Engineer: The target is avian phospholipase A2: MKNLLFVLFLAWLLPARSSVLELERMIRAATGRSALLSYSWYGCFCGIGGRGTPVDSTDRCCHAHDCCYRKLREGTCTPLITPYRFDIADGDIICSDEQSWCKRETCLCDKAVASCFASALHSYNRSYLFYFKLKCQGSKLQC

The starting minibinder is: NKEEAKEIAKDLYTQYHKIGKRLMDYYLDRIDEEGTEEVQEIGVIAYTLLLIAQPFYEFIASN

The predicted pose of the binder on its target:
Amino acid sequence: MKNLLFVLFLAWLLPARSSVLELERMIRAATGRSALLSYSWYGCFCGIGGRGTPVDSTDRCCHAHDCCYRKLREGTCTPLITPYRFDIADGDIICSDEQSWCKRETCLCDKAVASCFASALHSYNRSYLFYFKLKCQGSKLQC
Amino acid sequence: NKEEAKEIAKDLYTQYHKIGKRLMDYYLDRIDEEGTEEVQEIGVIAYTLLLIAQPFYEFIASN
Repeated sequence: MKNLLFVLFLAWLLPARSSVLELERMIRAATGRSALLSYSWYGCFCGIGGRGTPVDSTDRCCHAHDCCYRKLREGTCTPLITPYRFDIADGDIICSDEQSWCKRETCLCDKAVASCFASALHSYNRSYLFYFKLKCQGSKLQC
Repeated sequence: NKEEAKEIAKDLYTQYHKIGKRLMDYYLDRIDEEGTEEVQEIGVIAYTLLLIAQPFYEFIASN
């Protein structure tokens, strides 16, 4: 019961949770892994924020995703709070054309990272899973 | 001053990250074998500590 209340508190961030739910579903479909457990704290760029140099291929996926979102924010789109629709057909992630530009582009950023994670699974390193971020020194995100 | 605040944030990040990771390792080692309420509660606490650590890193990185 206490665990449920705490989880519901974290989920109370509904706008971000809604966007995170779509991303979680994509990543789980592409990799078989939970994004919350496997990618929330990984390396220097997975999760919120980022600086320095990506530590491996998986972290480079996150770096590219951060850049994808930044490009949308430079327009009129806030990806983290933008729910969207997608389908999975025969292993393919399909972003619907019947939604706003911001929703479709957010979907495409998320599709790209989910596919990137799947391609990088062979080099995924558990020692980077809860990475000590103070080792991430250098430039803020550069795209 | 801002340098003192940055050192405090560095210490807090380090401790929350260390404790959170230690509890998460305990959780991951036991959840498949014994999914008791106690193990699940430790997992929630571990995740929360890692979440709490993040703002201190963001402060350090921004200043």

Analyst: All structures and binding outcomes here are computed predictions, not measurements.

Engineer: Is it correct that p.His17Val + p.Tyr47Ile + p.Ile60Leu outperforms the starting design?

Analyst: No, it is predicted to underperform. Originally, binder His17 hydrogen-bonds to the backbone of target Phe130 and Tyr131, while binder Tyr47 and Ile60 rest against target Trp41 and Leu134, respectively. The variant has no reliable placement, and no single swap can be blamed.

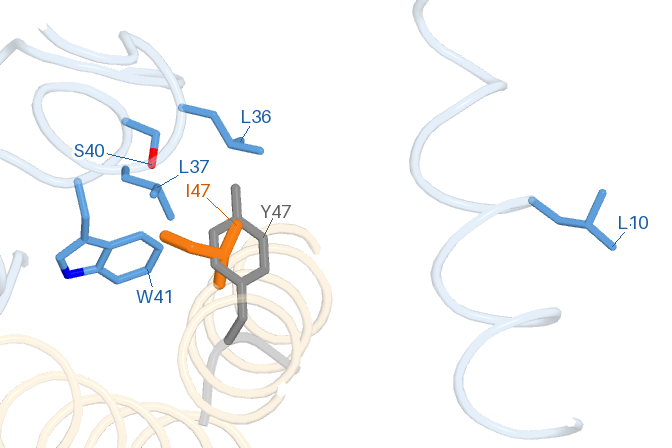
Swap p.Tyr47Ile near target Leu36 and Trp41, with the old side chain gray, the new orange and target residues blue. Throughout, dashed lines are the polar contacts of just the one model drawn; only those that persist from model to model count as bonds in the text.

Engineer: Would p.Tyr47Trp bind more weakly or more strongly?

Analyst: Roughly equally, by prediction. The larger ring keeps target Trp41 and adds Leu36 and Ser40, without evident benefit. The starting design remains the incumbent.

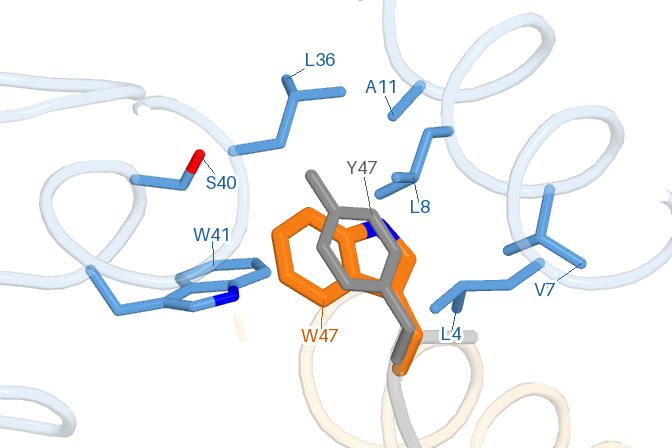
Swap p.Tyr47Trp beside target Leu36, Ser40 and Trp41.

Engineer: Does p.Asp25Met help or hurt?

Analyst: It helps predicted binding and is kept. Aspartate only grazes target Arg126, whereas methionine lies against target Phe130. A flexible, nonpolar side chain probably suits that aromatic ring better.

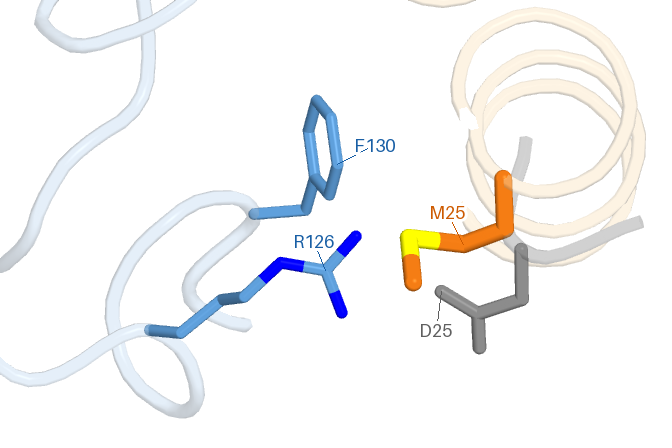
Swap p.Asp25Met with target Arg126 and Phe130.

Engineer: If p.Tyr13Ile were made, would binding suffer?

Analyst: Yes, predicted binding suffers badly. Binder Tyr13 contacts target Phe132, Lys133 and Leu134 and hydrogen-bonds to the Lys133 backbone. The variant cannot be placed confidently, plausibly because isoleucine lacks both ring and hydroxyl.

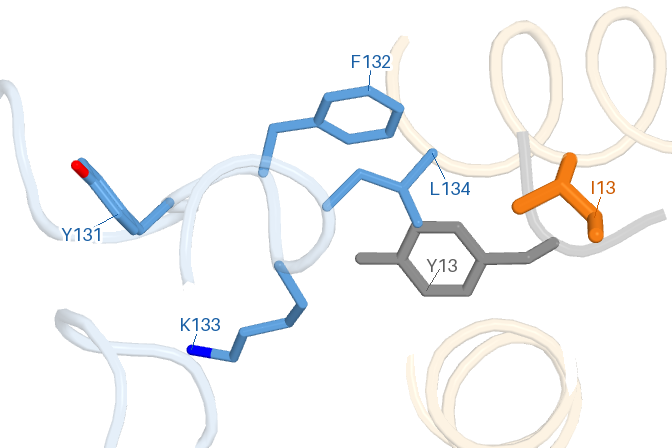
Swap p.Tyr13Ile near target Phe132, Lys133 and Leu134.

Engineer: Would replacing the incumbent with the p.Lys10Glu variant improve our hit?

Analyst: No, it is predicted to be a lateral change. Both side chains lean on target Leu134, suggesting that charge matters little to this contact.

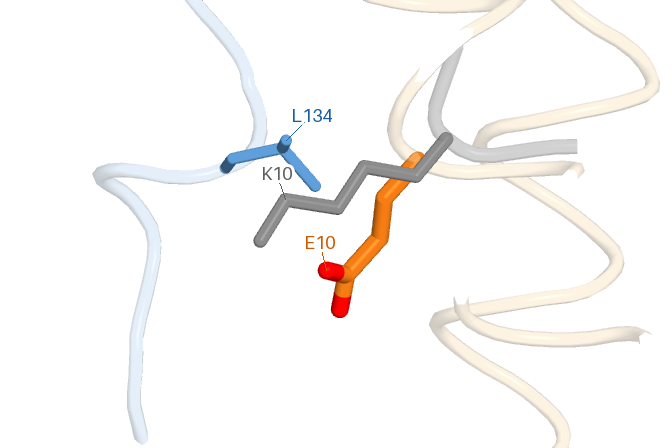
Swap p.Lys10Glu beside target Leu134.

Engineer: Can you tell me whether p.His17Met + p.Tyr47Val improves or worsens binding?

Analyst: It worsens modelled binding. Methionine only brushes target Phe130 and Tyr131, without histidine's hydrogen bonds, and valine gives up target Leu36 and Trp41. Binder Tyr13 and Ala61 also lose packing against target Lys133 and Arg51, respectively. Either swap could be responsible.

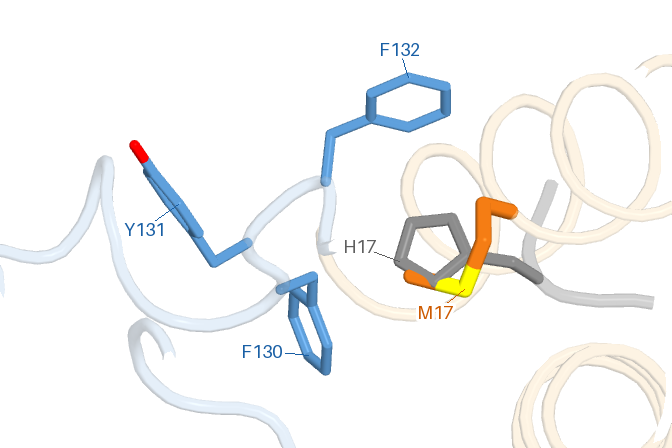
Swap p.His17Met with target Phe130, Tyr131 and Phe132.

Engineer: Is it correct that p.His17Tyr outperforms the incumbent?

Analyst: No, it is expected to underperform, and no dependable bound arrangement emerges. Histidine's compact, polar ring may fit the backbone of target Phe130 and Tyr131 in a way that tyrosine, methionine and valine cannot.

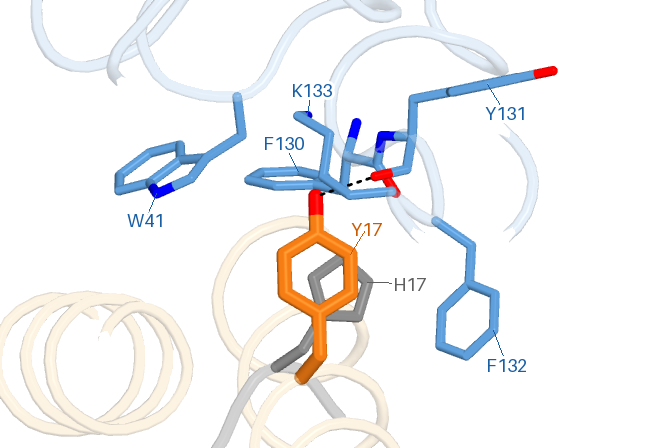
Swap p.His17Tyr near target Phe130, Tyr131 and Phe132.

Engineer: Would p.Ile31Lys bind more weakly or more strongly?

Analyst: More strongly, by prediction, so it joins the incumbent. Isoleucine has no lasting contact, while lysine reaches target Leu37, probably using its long hydrocarbon stem. This comes despite binder Gln54 losing its hydrogen bond to the target's Ile48 backbone, and binder Ala61 easing off target Arg51.

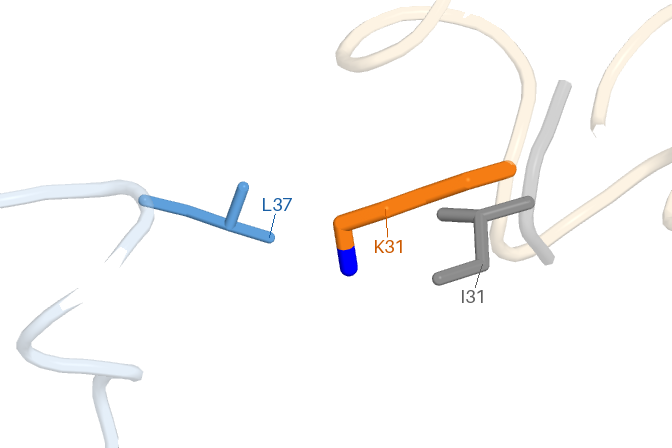
Swap p.Ile31Lys beside target Leu37.

Engineer: Does p.Thr14Ile + p.Met25Tyr + p.Tyr57Ile help or hurt?

Analyst: It hurts predicted binding severely. In the incumbent, Thr14 meets target Phe132, Met25 meets target Arg126 and Phe130, and Tyr57 meets target Lys133 and Leu134. The variant's placement is uncertain, and the three effects cannot be separated.

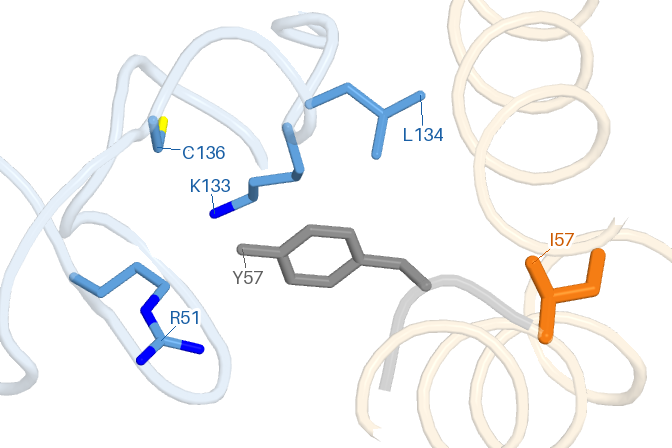
Swap p.Tyr57Ile, overlaid on the earlier design's pose, near target Lys133 and Leu134.

Engineer: If p.Leu51Ile were made, would binding suffer?

Analyst: No, it is predicted to hold steady. Leucine sits against target Phe9 and Trp41, while isoleucine merely skims Trp41, so that packing seems dispensable. The incumbent stays.

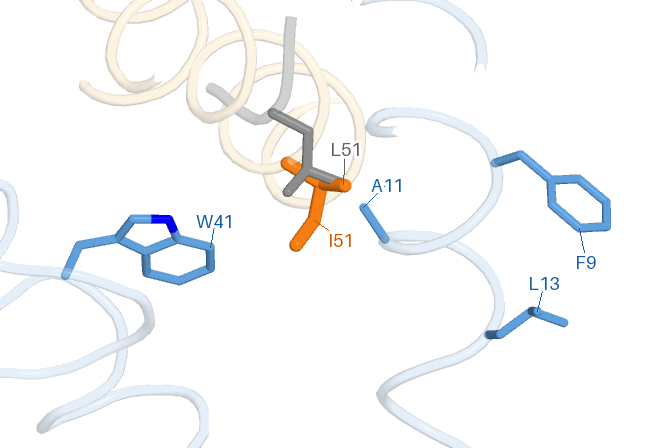
Swap p.Leu51Ile with target Phe9 and Trp41.

Engineer: Would moving to p.Val44Lys + p.Ala61Glu improve our hit?

Analyst: Yes, it is a predicted improvement, and both swaps carry forward. Alanine hardly reaches target Arg51, but glutamate lies against it and forms a salt bridge. Lysine gives up valine's contact with target Phe6. Elsewhere, binder Gln54 gains target Ile48, and binder Leu28 loses target Leu37. Charge pairing is a plausible explanation, though neither swap is tested alone.

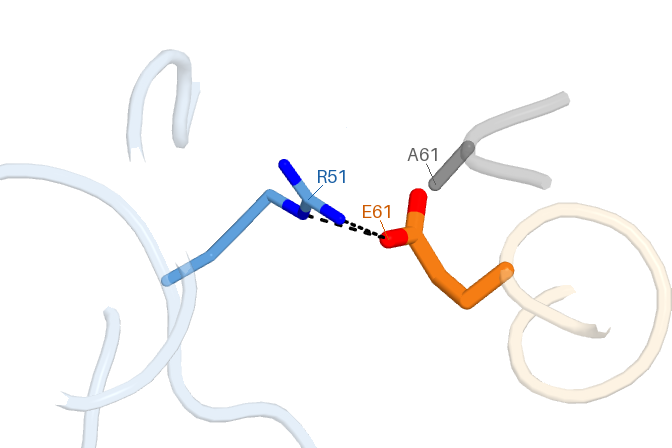
Swap p.Ala61Glu beside target Arg51.

Engineer: Can you tell me whether p.Leu50Phe improves or worsens binding?

Analyst: It worsens computed binding. Both residues contact target Trp41 and Phe130, but binder Tyr13 loses its packing against target Lys133. The bulkier ring may nudge the interface out of position.

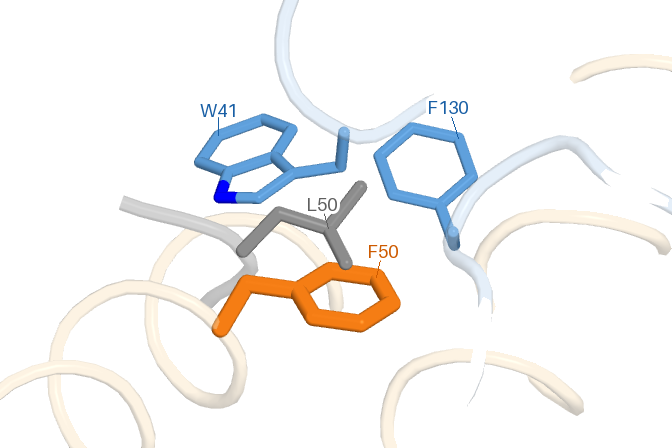
Swap p.Leu50Phe with target Trp41 and Phe130.

Engineer: Is it correct that p.Glu4Lys + p.Tyr47Trp outperforms the incumbent?

Analyst: No, predicted performance is on par, so neither is kept. Binder position 4 stays off the interface, and tryptophan retains target Trp41 while trading Leu36 for Leu37 and Phe130. Gains elsewhere, at target Leu37 and Leu129, may offset losses at Lys133 and Ile48.

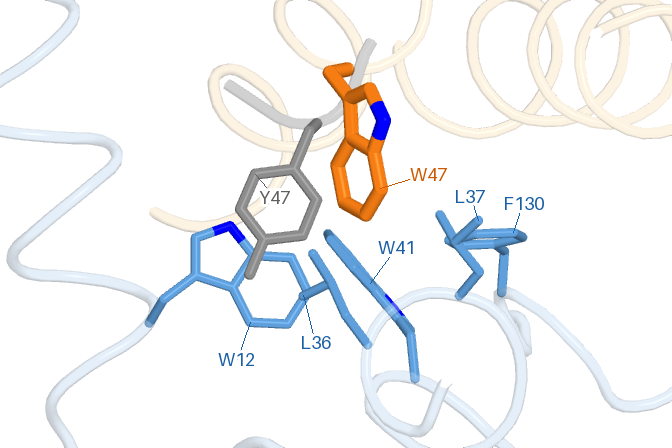
Swap p.Tyr47Trp near target Leu37, Trp41 and Phe130.

Engineer: Would p.Leu28Tyr + p.Leu50Phe bind more weakly or more strongly?

Analyst: Far more weakly, by prediction. Tyrosine exchanges leucine's contact with target Phe130 for Arg126, Leu129 and a hydrogen bond to the Leu37 backbone. Binder Phe50 keeps target Trp41 and Phe130, and binder Tyr13 again loses packing against target Lys133. The drop exceeds that of p.Leu50Phe alone, suggesting that the tyrosine adds harm here.

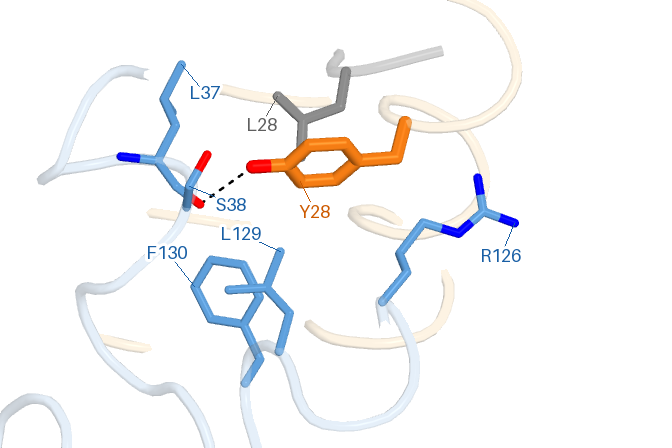
Swap p.Leu28Tyr among target Leu37, Arg126, Leu129 and Phe130.

Engineer: Does p.Lys2Leu + p.Lys10Ile + p.Tyr47Trp help or hurt?

Analyst: Neither, as modelled, so the incumbent stands. Binder position 2 makes no lasting contact, isoleucine touches target Leu134 less than lysine does, and tryptophan keeps target Leu36 and Trp41. Binder Leu28 and Leu51 pick up target Leu37 and Leu5, respectively, without net benefit.

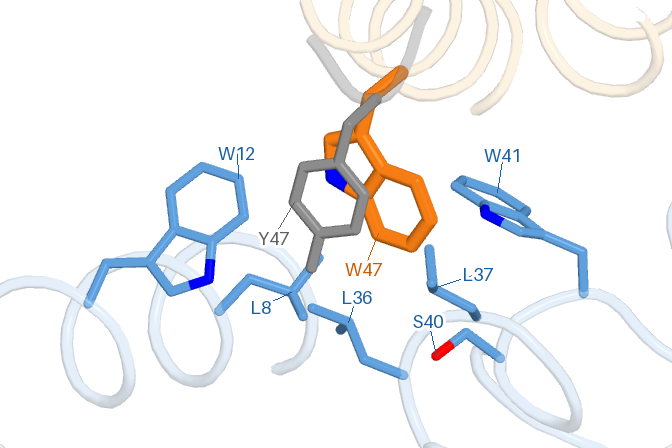
Swap p.Tyr47Trp with target Leu36, Leu37 and Trp41.

Engineer: If p.Lys2Leu + p.Ala46Gly + p.Tyr47Trp were made, would binding suffer?

Analyst: No, predicted binding actually improves, and all three are kept. Binder positions 2 and 46 have no stable target contact before or after, and tryptophan retains target Leu36 and Trp41. Binder Lys21 gains a hydrogen bond to the target's Leu129 backbone, while packing grows at target Leu37 and Trp41 and shrinks at Lys133 and Ile48. Glycine might let the helices settle differently, but it is not tested alone, and the swapped residues' contacts do not explain the gain.

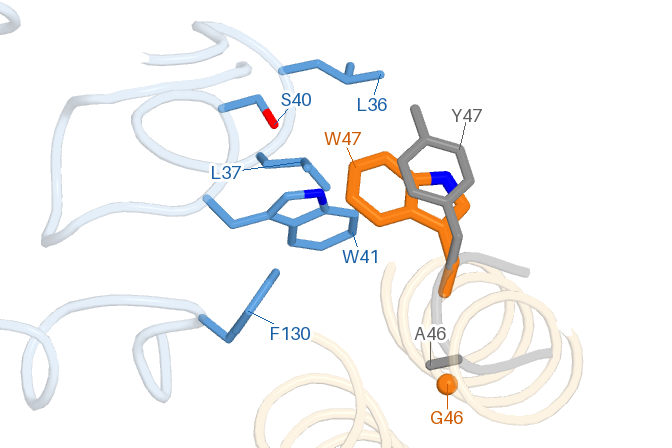
Swaps p.Ala46Gly + p.Tyr47Trp near target Leu36, Trp41 and Phe130.

Engineer: Which design is best overall?

Analyst: That last variant, with a confidently modelled interface and far better predicted binding than the start: NLEEAKEIAKDLYTQYHKIGKRLMMYYLDRKDEEGTEEVQEIGKIGWTLLLIAQPFYEFIESN

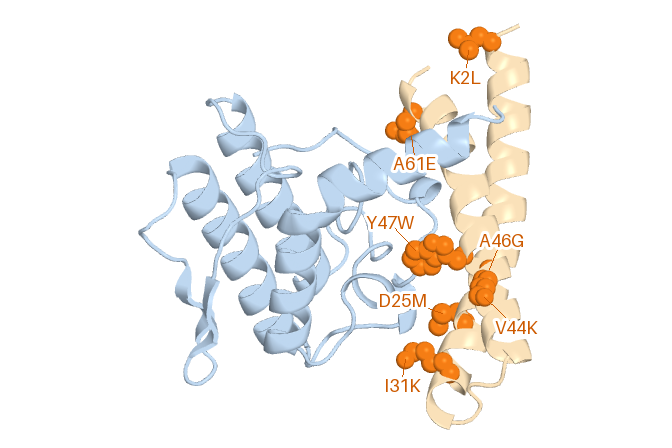
The final complex, with the target pale blue, the binder pale orange and side chains differing from the start as orange spheres.

Engineer: What does this target want from a binder?

Analyst: The predictions favor gripping the target from Leu129 to Leu134. Binder Tyr13 and His17 supply rings that both pack and hydrogen-bond to its backbone, and Lys21 adds another such bond. Nonpolar binder Met24, Met25, Leu28 and Leu50 surround target Phe130, while binder Tyr57 and Ile60 cover target Leu134.

They also favor a long side chain at binder position 31, reaching target Leu37. The best design sets an aromatic residue at 47 against target Trp41 and glutamate at 61 against target Arg51, though neither is shown to help alone. Binder positions 10 and 51 tolerate the swaps tried. The predictions argue against replacing binder Tyr13 or His17, or putting bulky rings at 50 and probably 28.